The target is a site-specific recombinase from Rhodobacterales.

Target sequence: MANATRRDYRKCADFLRPISDAPVSAIDRPLVAGIHDKAASKIGWRRANMVRTFLSQVCRYAIPKGLIDQDFAAGVIPKPNPKDRPYANRPWTVEERAAVLDRAPPHIRIAIALIMNTGLDPSDALRLTRRQIDNNTNWAVRGKTGHEVAIPIGHSLQQALDDAPSHDAVTILANSSGQPWTYNGISTVWHRFKKKLEAEGVLQTGLTLKGLHHTVATTLREAGLEERQIADLLGQKTPSMARHYSRSANLADHNRITMETLERENERRSKVVKPFKKTVET

Starting minibinder: MSEHQEIAAEVRRRFEERIEEADDPEERRRLERALEEFNEEMAEADDDVDDLEFFGALGPAAFREAGDGYIGSAFILDLLEDVLDDDDD

All structures and binding outcomes here are computational estimates, and none has been measured.

Design 1 carries E37F, I71Q and D88Y, and predicted affinity falls sharply. In the starting binder, loop residue Ile71 rests against target Ile19, Ile27 and Leu55, Glu37 hydrogen-bonds to target Tyr61, and Asp88 only grazes target Arg7. The variant has no reliable modelled pose. A polar glutamine among aliphatic side chains is a plausible cause, though the mutations cannot be separated. The starting binder remains the working design.

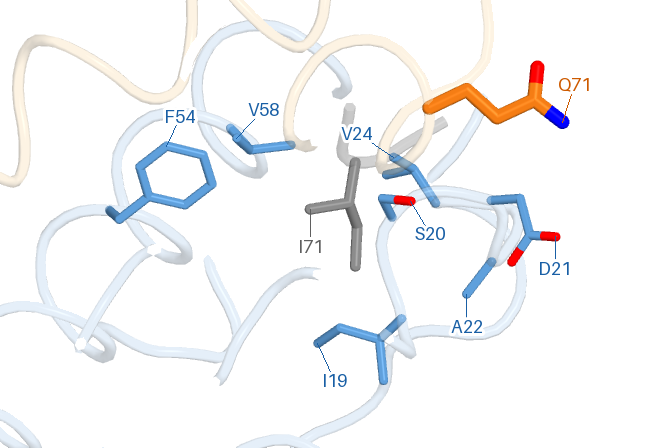
I71Q overlaid on the earlier pose, with the old side chain gray, the new one orange, and target residues including Ile19, Val24 and Val58 blue. Dashes in these pictures mark polar contacts in a single prediction; only those that persist from model to model count as bonds in the text.

Design 2 pairs F55H with I71Y and underperforms badly in silico. Binder Phe55, on helix 3, normally sits among target Tyr9, Cys12, Leu16, Met50 and Phe54. Histidine is probably too polar for that patch, and tyrosine may be too bulky for the space binder Ile71 fills. The complex is too uncertain to check either idea.

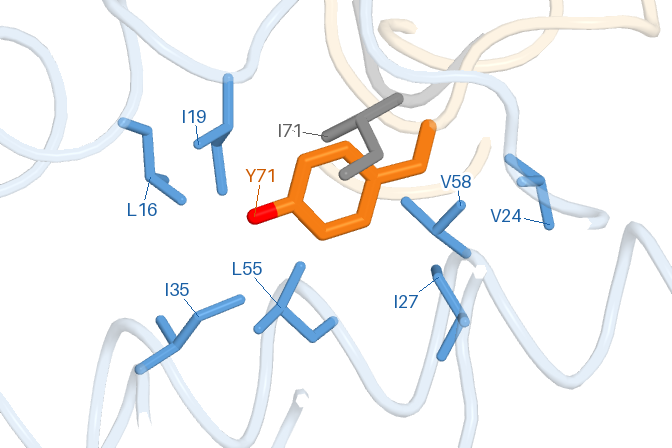
I71Y overlaid on the earlier pose, near target Ile19, Ile27, Leu55 and Val58.

With D51N and P60K, design 3 shows a large decrease in predicted affinity. On binder helix 3, Asp51 forms a salt bridge with target Arg46, and Pro60 lies against target Gln57 and Tyr61. Asparagine removes the bridging charge, while lysine adds a long, charged chain. Either could hurt, and no dependable pose emerges.

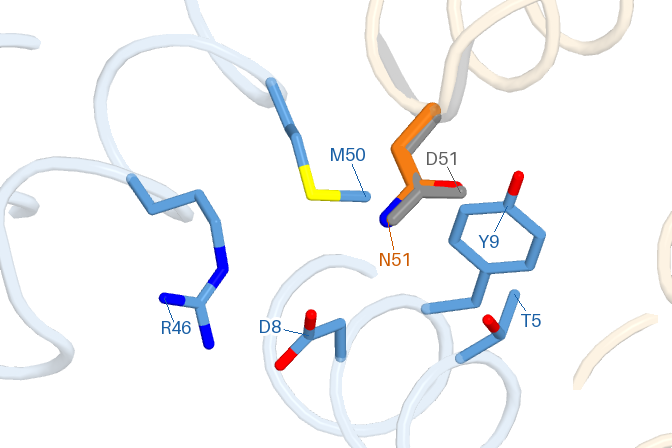
D51N with target Asp8, Tyr9, Arg46 and Met50.

Design 4 combines R64K, G69N, S73R and D89E. Predicted affinity decreases. Ser73, on binder helix 4, hydrogen-bonds to the backbone of target Leu16 and touches target Phe54, whereas arginine only brushes target Ser20, suggesting that the site suits a small residue. Binder Glu89 also loses the salt bridges that aspartate makes with target Arg7 and Lys11. Binder Asn69 keeps the backbone hydrogen bond to target Val24, and binder Lys64 meets target Tyr61.

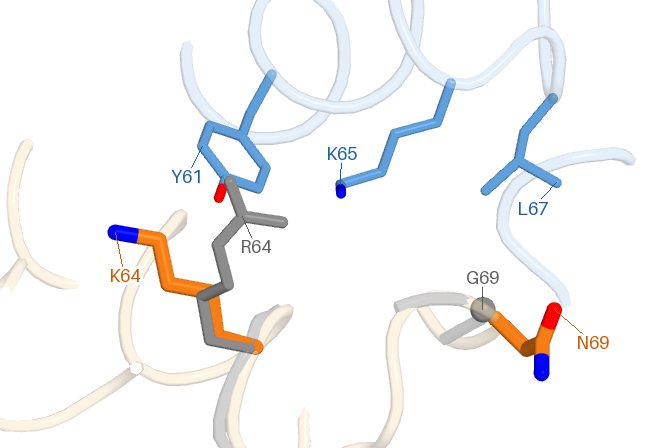
G69N and R64K with target Tyr61, Lys65 and Leu67.

Design 5 introduces E37N, A74S and D86E, and predicted affinity rises. Binder Ala74 hardly reaches the target, but serine adds a hydroxyl and hydrogen-bonds to target Ser20, a possible source of the gain. Binder Asn37 stays against target Tyr61 without the earlier hydrogen bond, and binder Glu86 skims target Arg10. Elsewhere, binder Glu10 gains a salt bridge to target Arg6, while binder Asp89 loses one to target Lys11. All three mutations enter the working design.

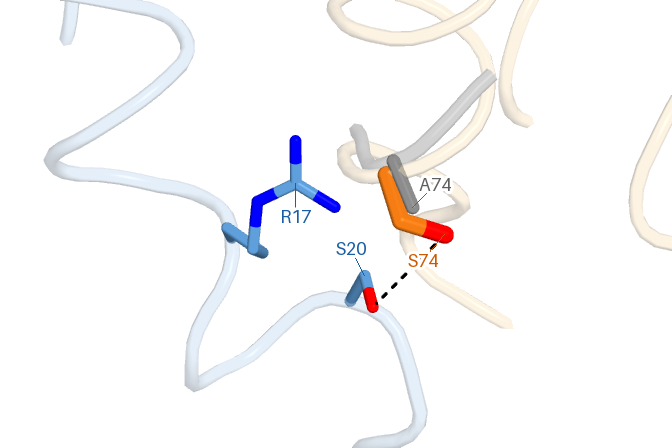
A74S with target Arg17 and Ser20.

In design 6, L77V and L84R are expected to hurt considerably. Both leucines belong to binder helix 4. Leu77 covers target Ala13, Asp14 and Arg17, and the shorter valine no longer reaches Asp14. Leu84 lies along target Arg6, Tyr9 and Arg10, where arginine makes only a backbone hydrogen bond to Arg6. Lost packing and a positive charge beside two target arginines probably contribute. Neither mutation is kept.

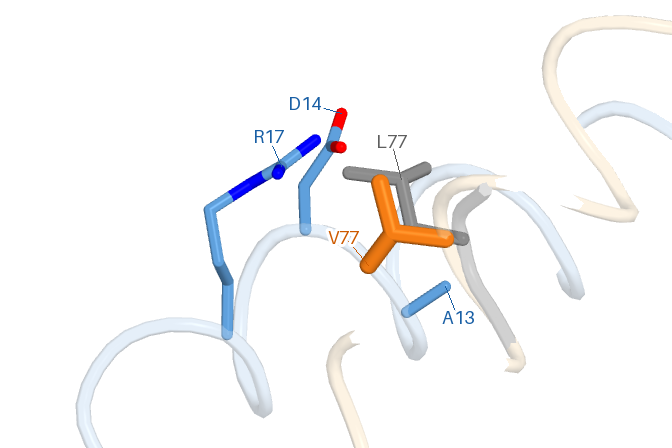
L77V with target Ala13, Asp14 and Arg17.

Design 7 alters helix 3 with L52D, P60A and F63M, and predicted affinity falls steeply. Binder Phe63 spans target Val24, Val58, Tyr61, Ala62, Lys65 and Leu67; methionine misses Lys65 and Leu67. Binder Asp52 retains target Met50 but loses Asn49, and binder Ala60 has only a glancing contact with target Gln57. Packing thins at every mutated site, so the cost cannot be assigned to one.

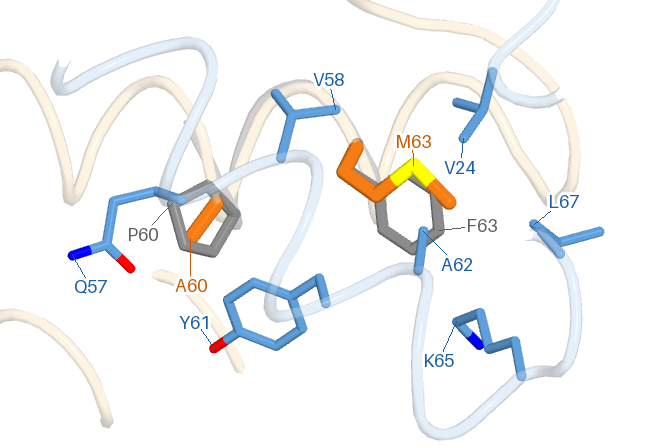
F63M and P60A with target Gln57, Val58, Tyr61, Lys65 and Leu67.

Design 8, with E10T, G59V and V83I, greatly underperforms in silico and cannot be placed reliably on the target. Gly59 on binder helix 3 sits just within reach of target Phe54 and Val58, so a branched valine may wedge the helices apart. Threonine also cannot reproduce binder Glu10's salt bridge to target Arg6. Binder Val83 bonds to that arginine through its backbone, which isoleucine could in principle preserve.

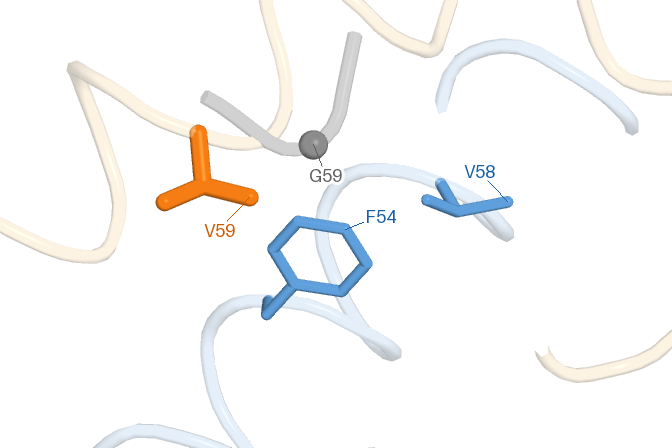
G59V overlaid on the earlier pose, beside target Phe54 and Val58.

L58V, D68E, S74V and D85G make up design 9, whose predicted affinity decreases sharply. In the working design, Leu58 touches target Phe54, Asp68 pairs with target Lys65, Ser74 bonds to target Ser20, and Asp85 grazes target Arg10. The valines shorten one contacting side chain and remove another's hydroxyl, and glycine may loosen binder helix 4. Without a trustworthy pose, these remain possibilities.

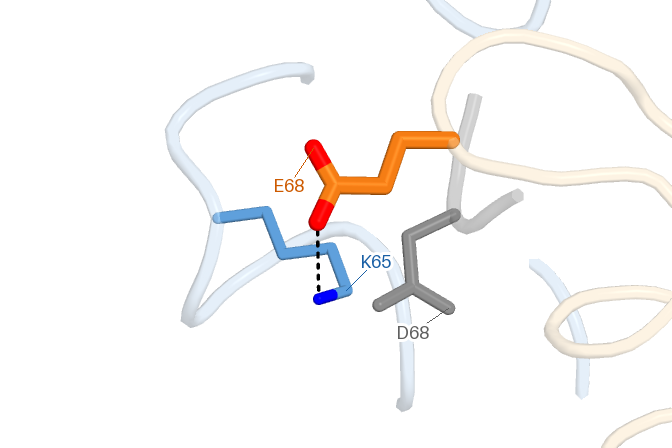
D68E with target Lys65.

Design 10 contains E10Y and D51P, which together are expected to hurt greatly. They remove the binder carboxylates that pair with target Arg6 and Arg46, respectively, and proline may also distort binder helix 3 where it meets target Met50. The modelling gives no credible arrangement of the two chains.

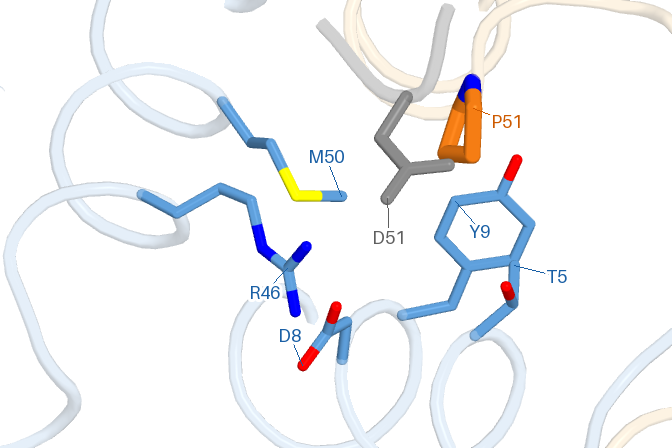
D51P with target Asp8, Tyr9, Arg46 and Met50.

Design 11 brings F54H, L58E, F63Q and S73N. Predicted affinity falls far below the working design's, and the pose is unresolved. Binder Phe54 ordinarily contacts target Tyr9, binder Leu58 meets the target's own Phe54, and binder Phe63 fills the patch around target Val58 and Tyr61. Making all three more polar probably undermines the hydrophobic center of the interface. Asparagine may also crowd binder Ser73's place beside target Leu16 and Ser20.

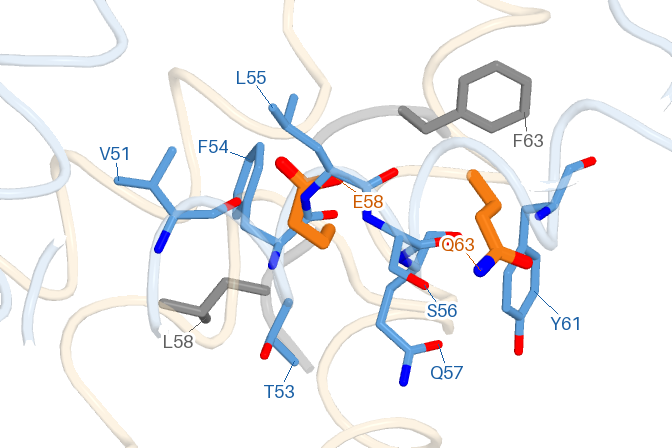
F63Q and L58E overlaid on the earlier pose, with target Phe54, Leu55, Gln57 and Tyr61.

Design 12 carries E26A, N39S, P60A and Y70T, and it outperforms the working design in silico. In the binder loop, Tyr70 lies on target Asp21 and Pro23, while threonine contacts Asp21 and Ala22. Binder Ala60 keeps target Tyr61, and its acceptance here points toward L52D or F63M as the trouble in design 7. Binder positions 26 and 39 have no lasting target contact before or after.

Nearby polar contacts rearrange: binder Glu3 replaces Glu10 as the partner of target Arg6, binder Asp51 replaces His4 in bonding to target Tyr9, and binder Glu41 gains a hydrogen bond to target Gln57. No single mutation can be credited, and all four are carried forward.

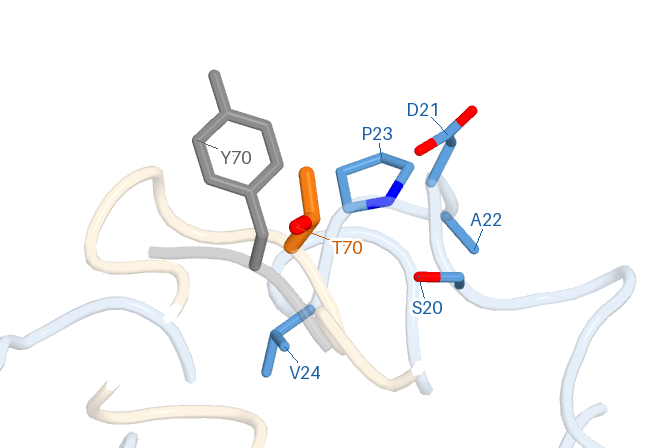
Y70T with the old binder overlaid on the new pose, beside target Asp21, Ala22 and Pro23.

For design 13, the mutations are E44W, A60T and D78E, and predicted affinity decreases greatly. Binder Glu44 contacts target Lys237, whereas tryptophan contacts target Thr238. Binder Thr60 still touches target Tyr61, and binder Glu78 keeps the salt bridge to target Arg17. However, the pose shifts, and helix 2 of the binder loses Asn37's contact with target Tyr61 and Glu41's hydrogen bonds to target Gln57 and Tyr61. The added bulk may be displacing that helix.

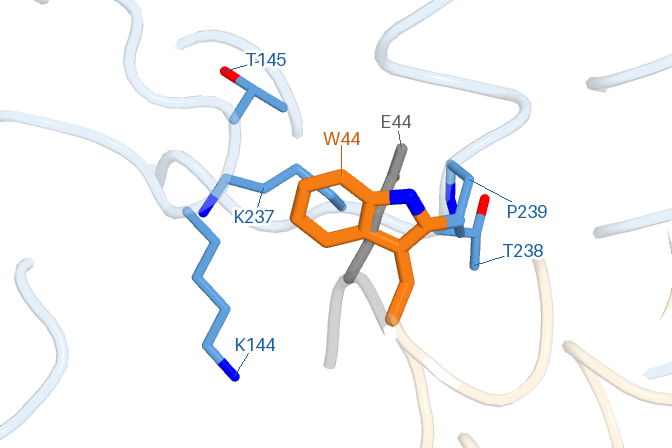
E44W with the old binder overlaid on the new pose, near target Lys237, Thr238 and Pro239.

Design 14 combines E41A, T70V and E81G and strongly underperforms in silico. Alanine gives up binder Glu41's bonds to target Gln57 and Tyr61. Glycine gives up binder Glu81's salt bridge to target Arg17 and its contact with target Ala13. The pose shifts, yet binder Val70 touches target Asp21 and Ala22 just as threonine does, so the missing glutamates seem the likelier cause.

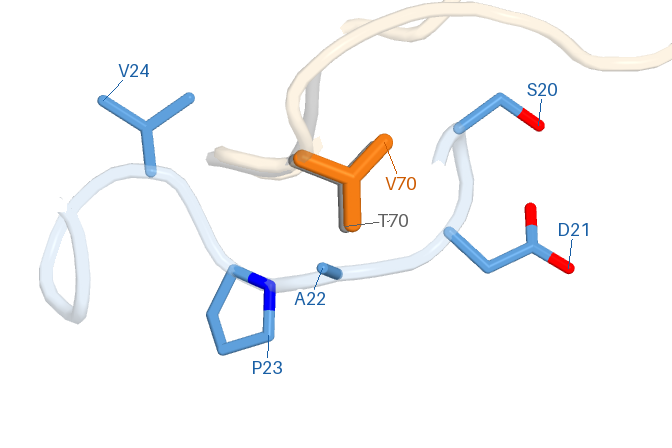
T70V with target Asp21, Ala22 and Pro23.

Design 15 introduces H4T and V49P, and predicted affinity increases. On binder helix 1, His4 rests against target Tyr9, while threonine forms a hydrogen bond with it. Binder position 49 has no persistent target contact as either residue, though proline might stiffen the loop leading into helix 3. Either change could contribute, and both join the working design.

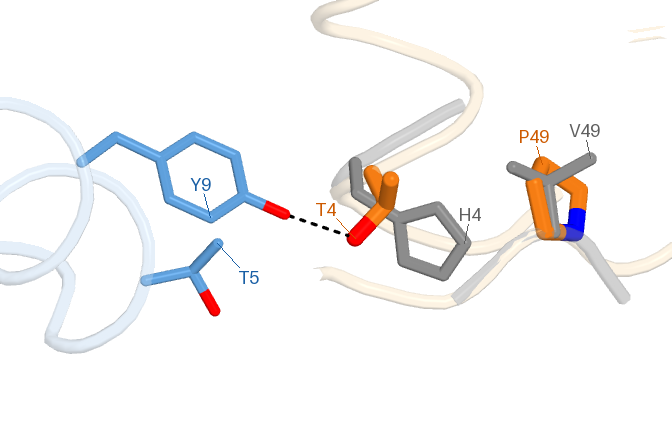
H4T and V49P with target Thr5 and Tyr9.

With N37Q, T70Y, D78S and E81D, design 16 underperforms in silico. Serine loses binder Asp78's salt bridge to target Arg17, although binder Asp81 still pairs with that arginine. Binder Gln37 remains on target Tyr61, and binder Tyr70 adds a contact with target Pro23. Nearby, binder Ser73 loses its hydrogen bonds to target Leu16 and Ser20. These polar losses may outweigh the extra packing, and the mutations are dropped.

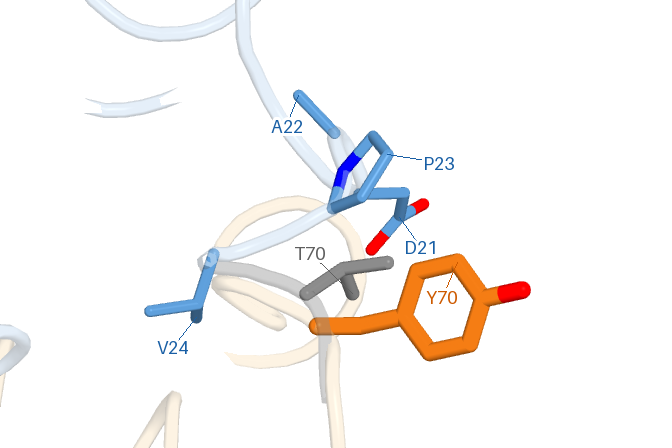
T70Y with the old binder overlaid on the new pose, beside target Asp21, Ala22, Pro23 and Val24.

Design 15 is the best overall, with predicted affinity far above the start and a confidently modelled interface. It carries H4T, E26A, E37N, N39S, V49P, P60A, Y70T, A74S and D86E.

Final sequence: MSETQEIAAEVRRRFEERIEEADDPAERRRLERALENFSEEMAEADDDPDDLEFFGALGAAAFREAGDGTIGSSFILDLLEDVLDEDDD

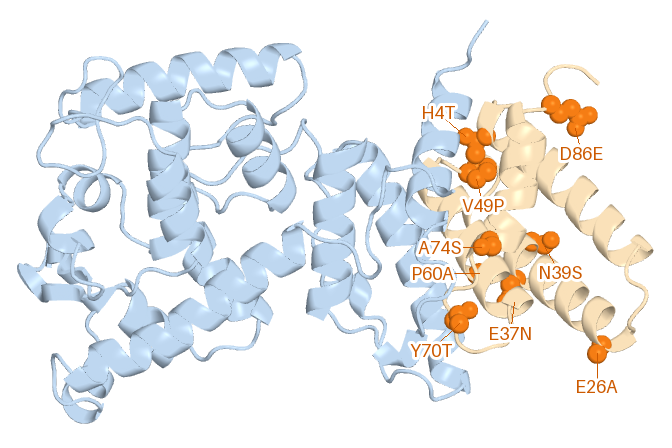
The final complex, with the target pale blue, the binder pale orange, and side chains that differ from the start as orange spheres.

Against this target, the predictions favor an intact hydrophobic center with modest adjustments around it. Because mutations always come in groups, each positional preference is an inference. Binder Phe54, Phe55, Leu58 and Phe63 supply large nonpolar side chains for the surface formed by target Tyr9, Leu16, Met50, Phe54, Val58 and Tyr61. Binder Leu52, Ile71, Leu77 and Leu84 extend that packing with aliphatic side chains.

Where the chains approach closely, small residues are favored: binder Gly59, Ala60, Ser73 and Ser74, with the serines bonding to target Leu16 and Ser20. The binder loop from Gly69 to Gly72 holds target Ser20, Ala22 and Val24 through backbone hydrogen bonds and accommodates threonine at position 70. Around the rim, the predictions favor acidic binder residues at 3, 51, 78 and 81, facing target Arg6, Arg46 and Arg17. They also favor hydrogen-bonding side chains at binder positions 4 and 41, for target Tyr9, Gln57 and Tyr61.

The changes to avoid are those that accompany lower predicted affinity: polar or shorter replacements in the hydrophobic center, added bulk at binder positions 59, 71 or 73, a positive charge beside the target's arginines, and removal of the binder's carboxylates at 41, 51, 78 or 81.